Student: Which surface of the target does this binder cover?

Tutor: It lies across helices and loops of a Corynebacterium family IA HAD hydrolase, where exposed aromatic rings and prolines sit among charged side chains. All structures and outcomes here come from computation, not measurement.

Student: The target sequence is: MPKLLFDLYGVLLRPATPEAHAELERFLAPANPEAFWEAYNFFRPDYDAGIFSDSHYWNEIAARAGMEPIDCAGAVACENQYLLEADPEMVALVKGLIGEGFSVGILSNIPTTLAEQVRAQHPWLTECAAVTLSCDIGVAKPHPEAYRVAVDALAAQPKDTHFFDDSIDYIEGATYCGLHTHLFTGIDSAREVLRGLE

The starting minibinder, 75 residues long, is: MSEVVEFLRELAEKKGGKRQQRYDELVRFYGLEDPEKRERAIERLRKNPNLPELLRKYYGFDDDDIEAFKEVLNR

Structure prediction before any mutation:
């Protein structure tokens, strides 16, 4: 029976929308929004890898973007409030797969505080055979190590593992590692793939 | 060329080239040859408490290789 590996954001959880990013920008009111977003993205790998704490991440952004000191707790709250909602149909799909006897795992790029909040909000994650989070292992997609850790956590081989992610870059990383890859475009496309595996 | 990239290439030669693809993989995916990314990538490698296990398990580093790599990361 094949092993199944799912992304969180854009697959099982709702990603940040442009409106959510606009609200974060409004909350922080940077004098130079372009410099803010450049710094935000520049340090995101350190944050996702669990190397930067919340305060370290936001302080580095402020320094790089030439901003006044950031209310770090406020920034975290403002951003994370939009990142806790699951897609209930996809969650039901995953629970159904587990009930059918599939080994289901998670591989997600996610910083530490958000990961804690997601686990608290979504206890169904404990039903998965493995939950592999970038902040826990110190490496993130598309690095090959992220996929190898996740596959090993499922007691699987890459050739027996099917990976679902909405990011082409992360699909390419999984393909590089020898996983069967499925670009996620919605629940119907995932159901079509999964029908072929049963 | 950073000392980290030179270390990895020398280690690949020392191992007879069998692991060249895996060492090139580290250089590529961490962005170690990109001047804009290198400093942060080295810091992420330096501060990852799981790095020794990842290197041993997936990249075939022995304990001496890991210690030498850690020294290079801290330069």
């Amino acid at each position: 029976m094949p092993k199944l590996l799912f992304d969180l954001y854009g697959v099982l959880l709702r990603p940040a929308t442009p409106e959510a990013h606009a609200e974060l920008e409004r909350f922080l009111a940077p004098a130079n929004p372009e410099a803010f977003w450049e710094a935000y993205n520049f340090f995101r790998p350190d944050y996702d890898a669990g190397i930067f704490s919340d305060s370290h991440y936001w302080n580095e952004i402020a320094a790089r973007a030439g901003m006044e000191p950031i209310d770090c707790a406020g920034a975290v709250a403002c951003e994370n409030q939009y990142l806790l909602e699951a897609d209930p149909e996809m969650v039901a799909l995953v629970k159904g797969l587990i009930g059918e006897g599939f080994s289901v795992g998670i591989l997600s790029n996610i910083p530490t505080t958000l990961a804690e909040q997601v686990r608290a909000q979504h206890p169904w994650l404990t039903e998965c055979a493995a939950v592999t989070l970038s902040c826990d292992i110190g490496v993130a997609k598309p690095h090959p190590e992220a996929y190898r850790v996740a596959v090993d956590a499922l007691a699987a081989q890459p050739k027996d593992t099917h990976f679902f992610d909405d990011s082409i870059d992360y699909i390419e990383g999984a393909t590089y590692c020898g996983l069967h890859t499925h670009l996620f475009t919605g629940i119907d496309s995932a159901r079509e793939v999964l029908r072929g595996l049963e | 060329m950073s000392e980290v990239v030179e270390f990895l290439r020398e280690l690949a030669e020392k191992k007879g080239g069998k692991r060249q693809q895996r060492y090139d993989e580290l250089v590529r995916f961490y962005g170690l040859e990109d001047p804009e990314k290198r400093e942060r990538a080295i810091e992420r490698l330096r501060k990852n408490p799981n790095l020794p296990e990842l290197l041993r398990k997936y990249y075939g580093f022995d304990d001496d290789d890991i210690e030498a790599f850690k020294e290079v990361l801290n330069r």

What happens with binder edits E33K, R40H and K47D?

Tutor: This mutant ranks worse than the start, our incumbent. On binder helix 3, R40 rests against target F42 and F52 and forms a salt bridge with D46; histidine keeps only F42. K47D loses its contact with target I51, while loop position 33 has no stable contact either way. The helix 3 losses may be responsible.

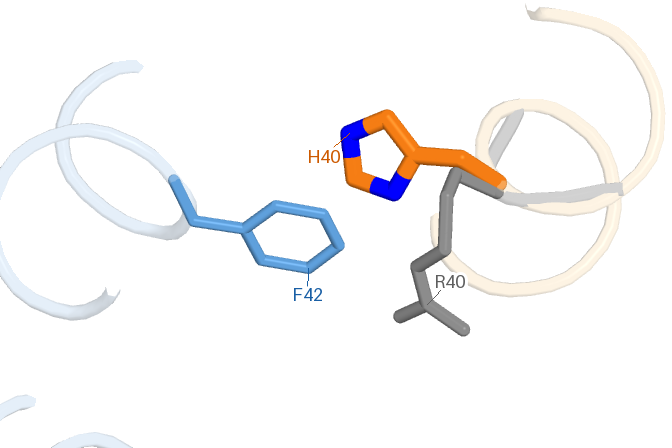
R40H near target F42, with the old side chain gray, the new one orange and target residues blue. Throughout, dashed lines are the polar contacts of just the one model drawn; the discussion ignores those that don't recur across predictions.

Student: What about Y30K, E36V and R40I?

Tutor: They rank far worse, with no reliable placement on the target. Binder Y30, on helix 2, lay against target H143 and hydrogen-bonded to E145, whereas binder E36 only grazed target F42. Replacing Y30 or R40 seems the likelier cause.

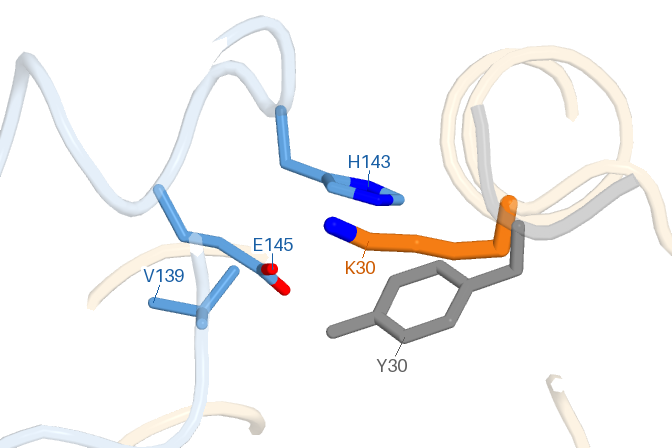
Y30K beside target V139, H143 and E145.

Student: And F29I, Y30Q and K47W?

Tutor: The mutant underperforms badly in silico, and its pose is uncertain. On helix 2, binder F29 covered target P142, H143, P144 and Y176. Flat rings suit proline surfaces, so removing two neighboring aromatics plausibly hurts, though the bulky tryptophan could contribute.

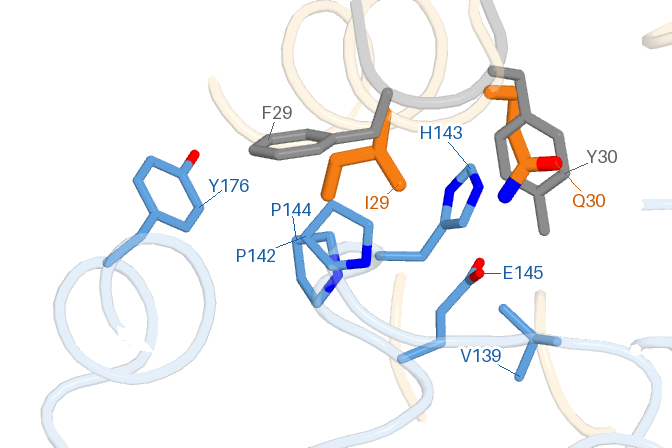
F29I and Y30Q near target P142, H143, P144, E145 and Y176.

Student: How do E25D, F29R and K47R fare?

Tutor: Far worse in the ranking, again without a dependable pose. Binder E25 paired with target R148 and hydrogen-bonded to Y176. Aspartate may be too short for that, and arginine at 29 puts a flexible, charged chain where a ring sat.

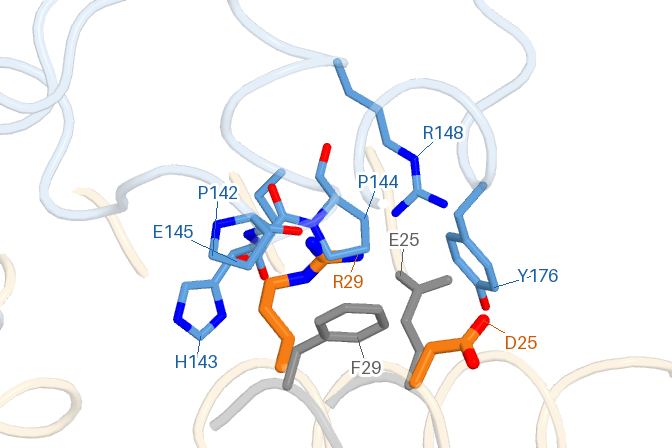
F29R and E25D near target H143, P144, R148 and Y176.

Student: What do R28L, R40L and K47E do?

Tutor: They underperform by a wide margin in silico. Binder L40 retains target F42 but loses F52 and D46. Binder L28 gives up a faint touch on target Y176, binder E47 only brushes target I51, and binder Y58 stops packing against target D152. Each edit also makes the binder more negative, which may be unfavorable near the target's acidic residues.

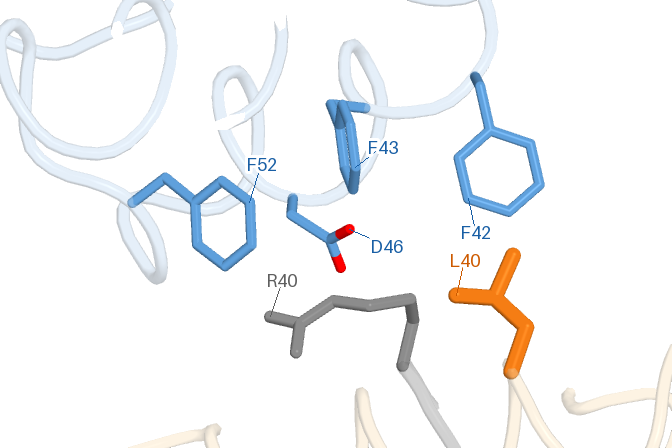
R40L with target F42, F43, D46 and F52.

Student: And F29H with K57Y?

Tutor: That pair ranks far worse, and no convincing complex emerges. Histidine is smaller and more polar than phenylalanine, while K57Y removes helix 4's salt bridge to target D152. Either edit could be responsible.

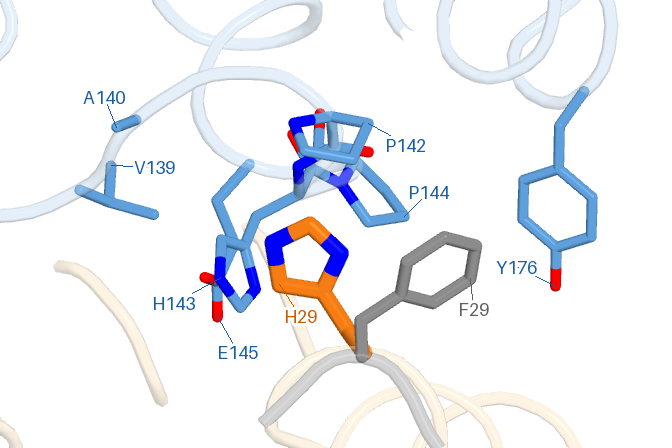
F29H among target P142, H143, P144 and Y176.

Student: What about Y58K alone?

Tutor: It underperforms severely in silico. Binder Y58, on helix 4, lay against target R148, V149 and D152, hydrogen-bonding to D152 and the R148 backbone. With lysine the placement becomes unreliable, suggesting that the ring and hydroxyl help seat this helix.

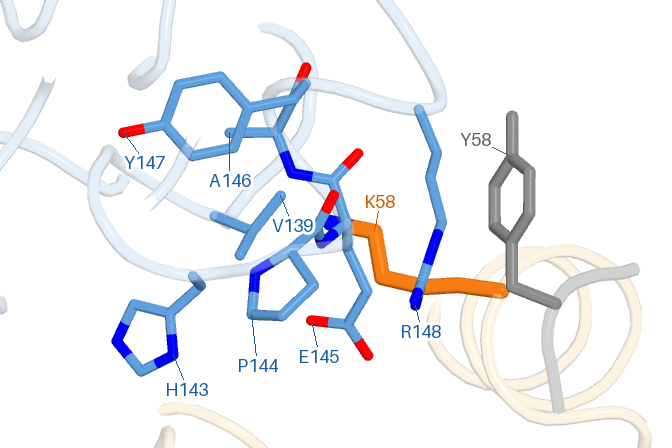
Y58K near target V139, E145 and R148.

Student: And N50K?

Tutor: This mutant ranks better and becomes the incumbent. The binder's loop asparagine hydrogen-bonded to the backbone of target D136 and I137; lysine instead lies along I137 and G138. Binder N48 and L54 gain packing against target I51 and V139, respectively, although binder F29, R40 and K47 lose some. The longer side chain may let this region settle more favorably.

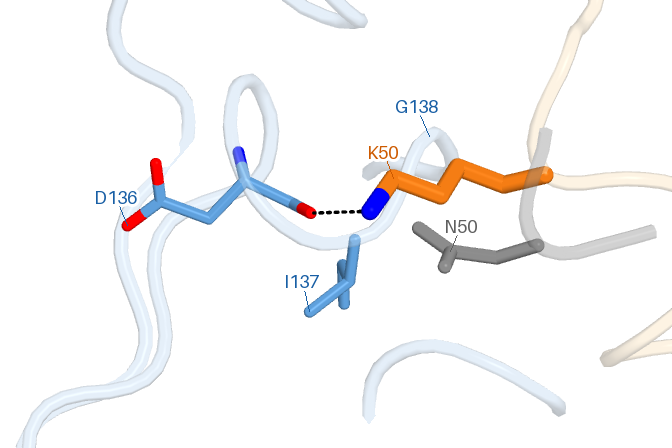
N50K beside target D136, I137 and G138.

Student: With K50 carried forward, what does Y59F do?

Tutor: It ranks far worse. Binder Y59, on helix 4, touched target E145 and hydrogen-bonded to it. Phenylalanine lacks only the hydroxyl, yet no trustworthy pose remains, so that hydrogen bond probably matters.

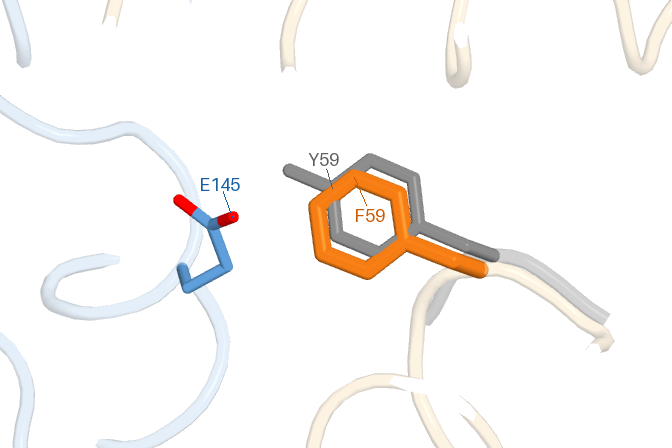
Y59F beside target E145.

Student: How about V4I, R19M and L73I?

Tutor: Together they outperform the incumbent in silico, and all are kept. These positions, on helices 1, 2 and 5, have no lasting target contact before or after. Binder R28 gains packing against target Y176, and binder F29 loses it against target H143, but the contacts don't explain the improvement.

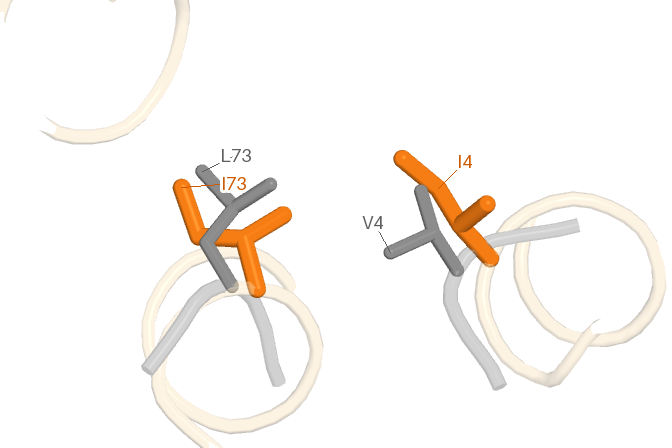
V4I and L73I, with no target residue close enough to draw.

Student: And R9K, E33K and L51V?

Tutor: They underperform in silico and are dropped. These sites, in helix 1, a loop and helix 4, don't consistently touch the target in either design. Binder F29 regains target P142, which leaves the decline unexplained.

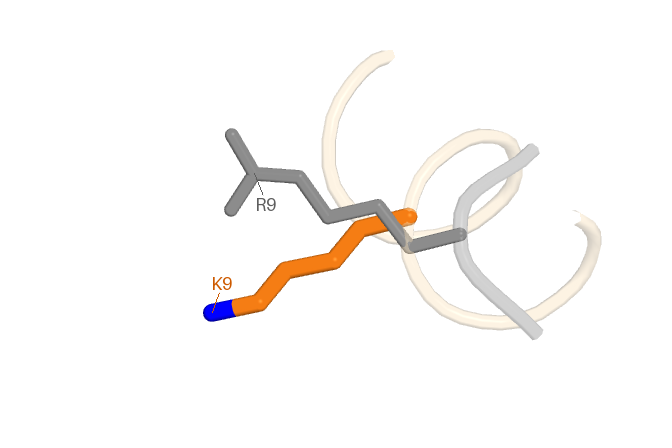
R9K, with no target residue close enough to draw.

Student: What happens with F29Y and R40F?

Tutor: The pair ranks better, giving a new incumbent with a shifted pose. Binder position 29 moves from target P144 and Y176 to P142 and H143. Binder F40 keeps target F42, giving up F43 and the D46 salt bridge; contact between the rings may compensate. Binder R22 gains a salt bridge to target E145, though binder E25 now brings a like charge near that glutamate. Binder E43 also gains contact with target F42. Neither edit can be credited alone.

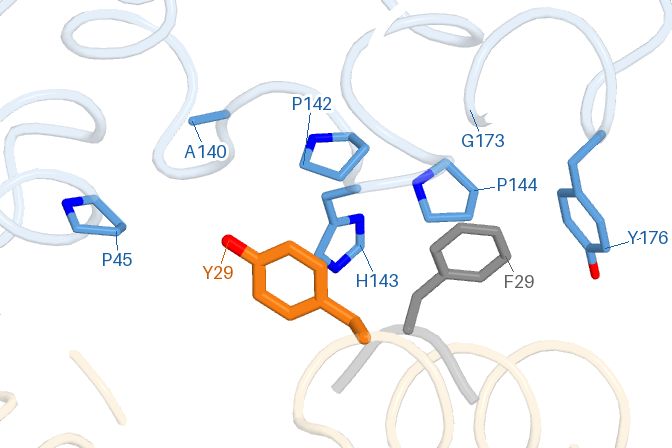
F29Y near target P142, H143, P144 and Y176.

Student: From there, what about F40N, R44N and K57Q?

Tutor: The ranking is far worse, and the pose is unresolved. Binder F40 and R44 both covered target F42, with R44 also touching P45 and pairing with D46. Small, neutral asparagines probably replace neither that surface nor that charge. Binder K57 only skimmed target I137, making it a less likely cause.

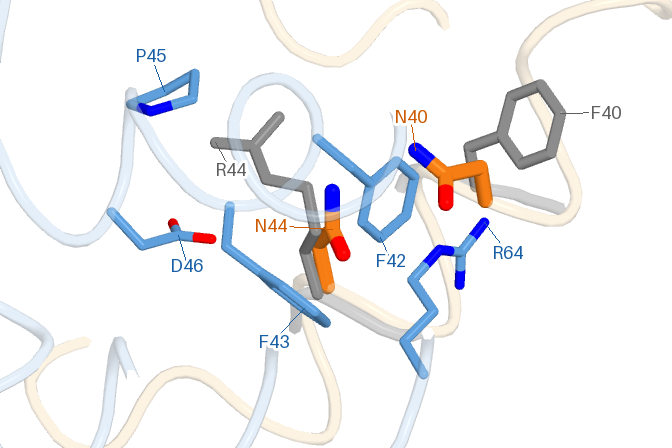
R44N and F40N near target F42, P45 and D46.

Student: And Y58H?

Tutor: It underperforms sharply in silico. In the incumbent, binder Y58 rests on target V139 and E145 and hydrogen-bonds to the I137 backbone. Histidine preserves the packing but loses the bond, presumably because it cannot reach as far.

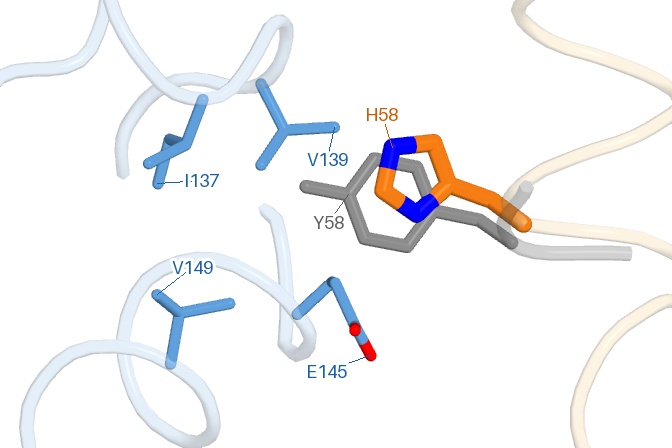
Y58H with target I137, V139, E145 and V149.

Student: What do E3S, R22F and R28I give?

Tutor: A mutant that ranks far worse. On helix 2, R22F trades the salt bridge with target E145 for a glancing touch, and R28I loses target Y176. Binder position 3 has no stable contact either way. The pose shifts, and binder E43 loses target F42 and R64, so the arginines may help orient the whole binder.

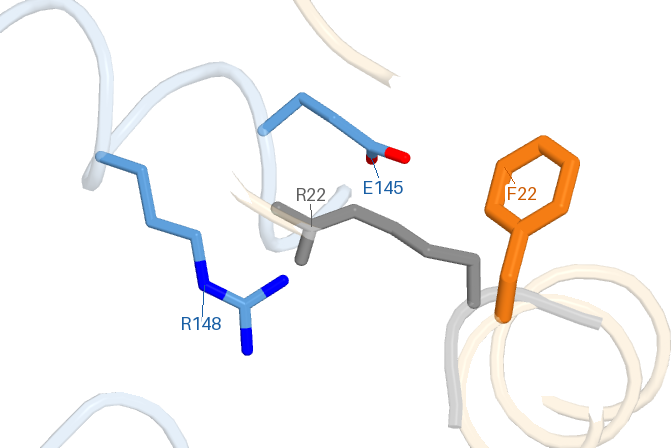
R22F beside target E145 and R148.

Student: And R22G, R28I and L54G?

Tutor: These underperform heavily in silico, leaving no credible pose. Both arginines go, along with the helix 4 leucine that nestled against target I51 and G138. Glycine offers no side chain for packing and may also destabilize the helices.

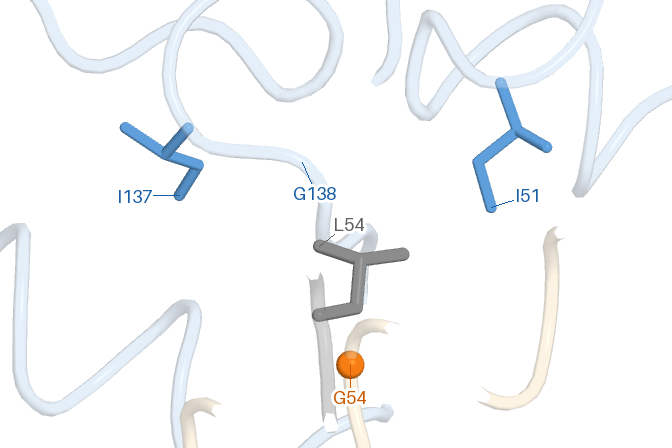
L54G near target I51, I137 and G138.

Student: Which design comes out best overall?

Tutor: The incumbent carrying V4I, R19M, F29Y, R40F, N50K and L73I. It ranks far better than the start, with a confidently predicted interface.

Its sequence is: MSEIVEFLRELAEKKGGKMQQRYDELVRYYGLEDPEKREFAIERLRKNPKLPELLRKYYGFDDDDIEAFKEVINR

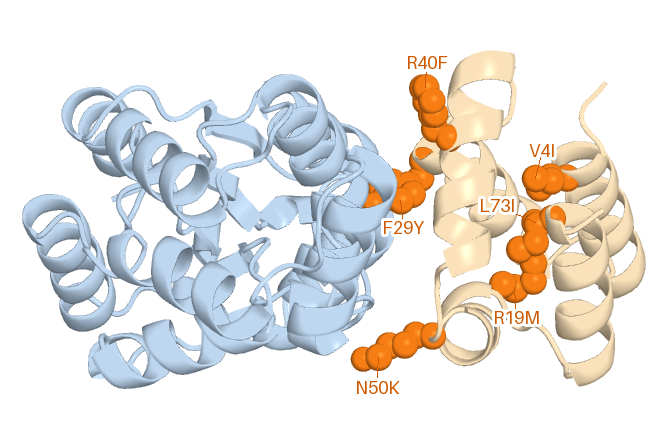
The final complex, with the target pale blue, the binder pale orange and side chains that differ from the start as orange spheres.

Student: So what does this target want from a binder?

Tutor: Single edits give the clearest evidence. The predictions favor tyrosines at binder 58 and 59, which in the final model hydrogen-bond to the target's I137 backbone and H143, respectively. They also favor lysine over asparagine at binder 50, which ends up bonding to the backbone of target G50.

Less certainly, combined edits favor six-membered aromatic rings at binder 29, against target P142 and H143, and at binder 40, against target F42, plus leucine at binder 54 against target I51. Complementary charges surround these, with binder R22, E25, E43, R44 and K47 meeting target E145, R148, R64, D46 and E60, respectively.

The predictions argue against removing the hydroxyls at binder 58 and 59 and, more tentatively, against acidic residues at 47, glycines in the contacting helices, and replacing Y30 or the arginines at 22, 28 and 44.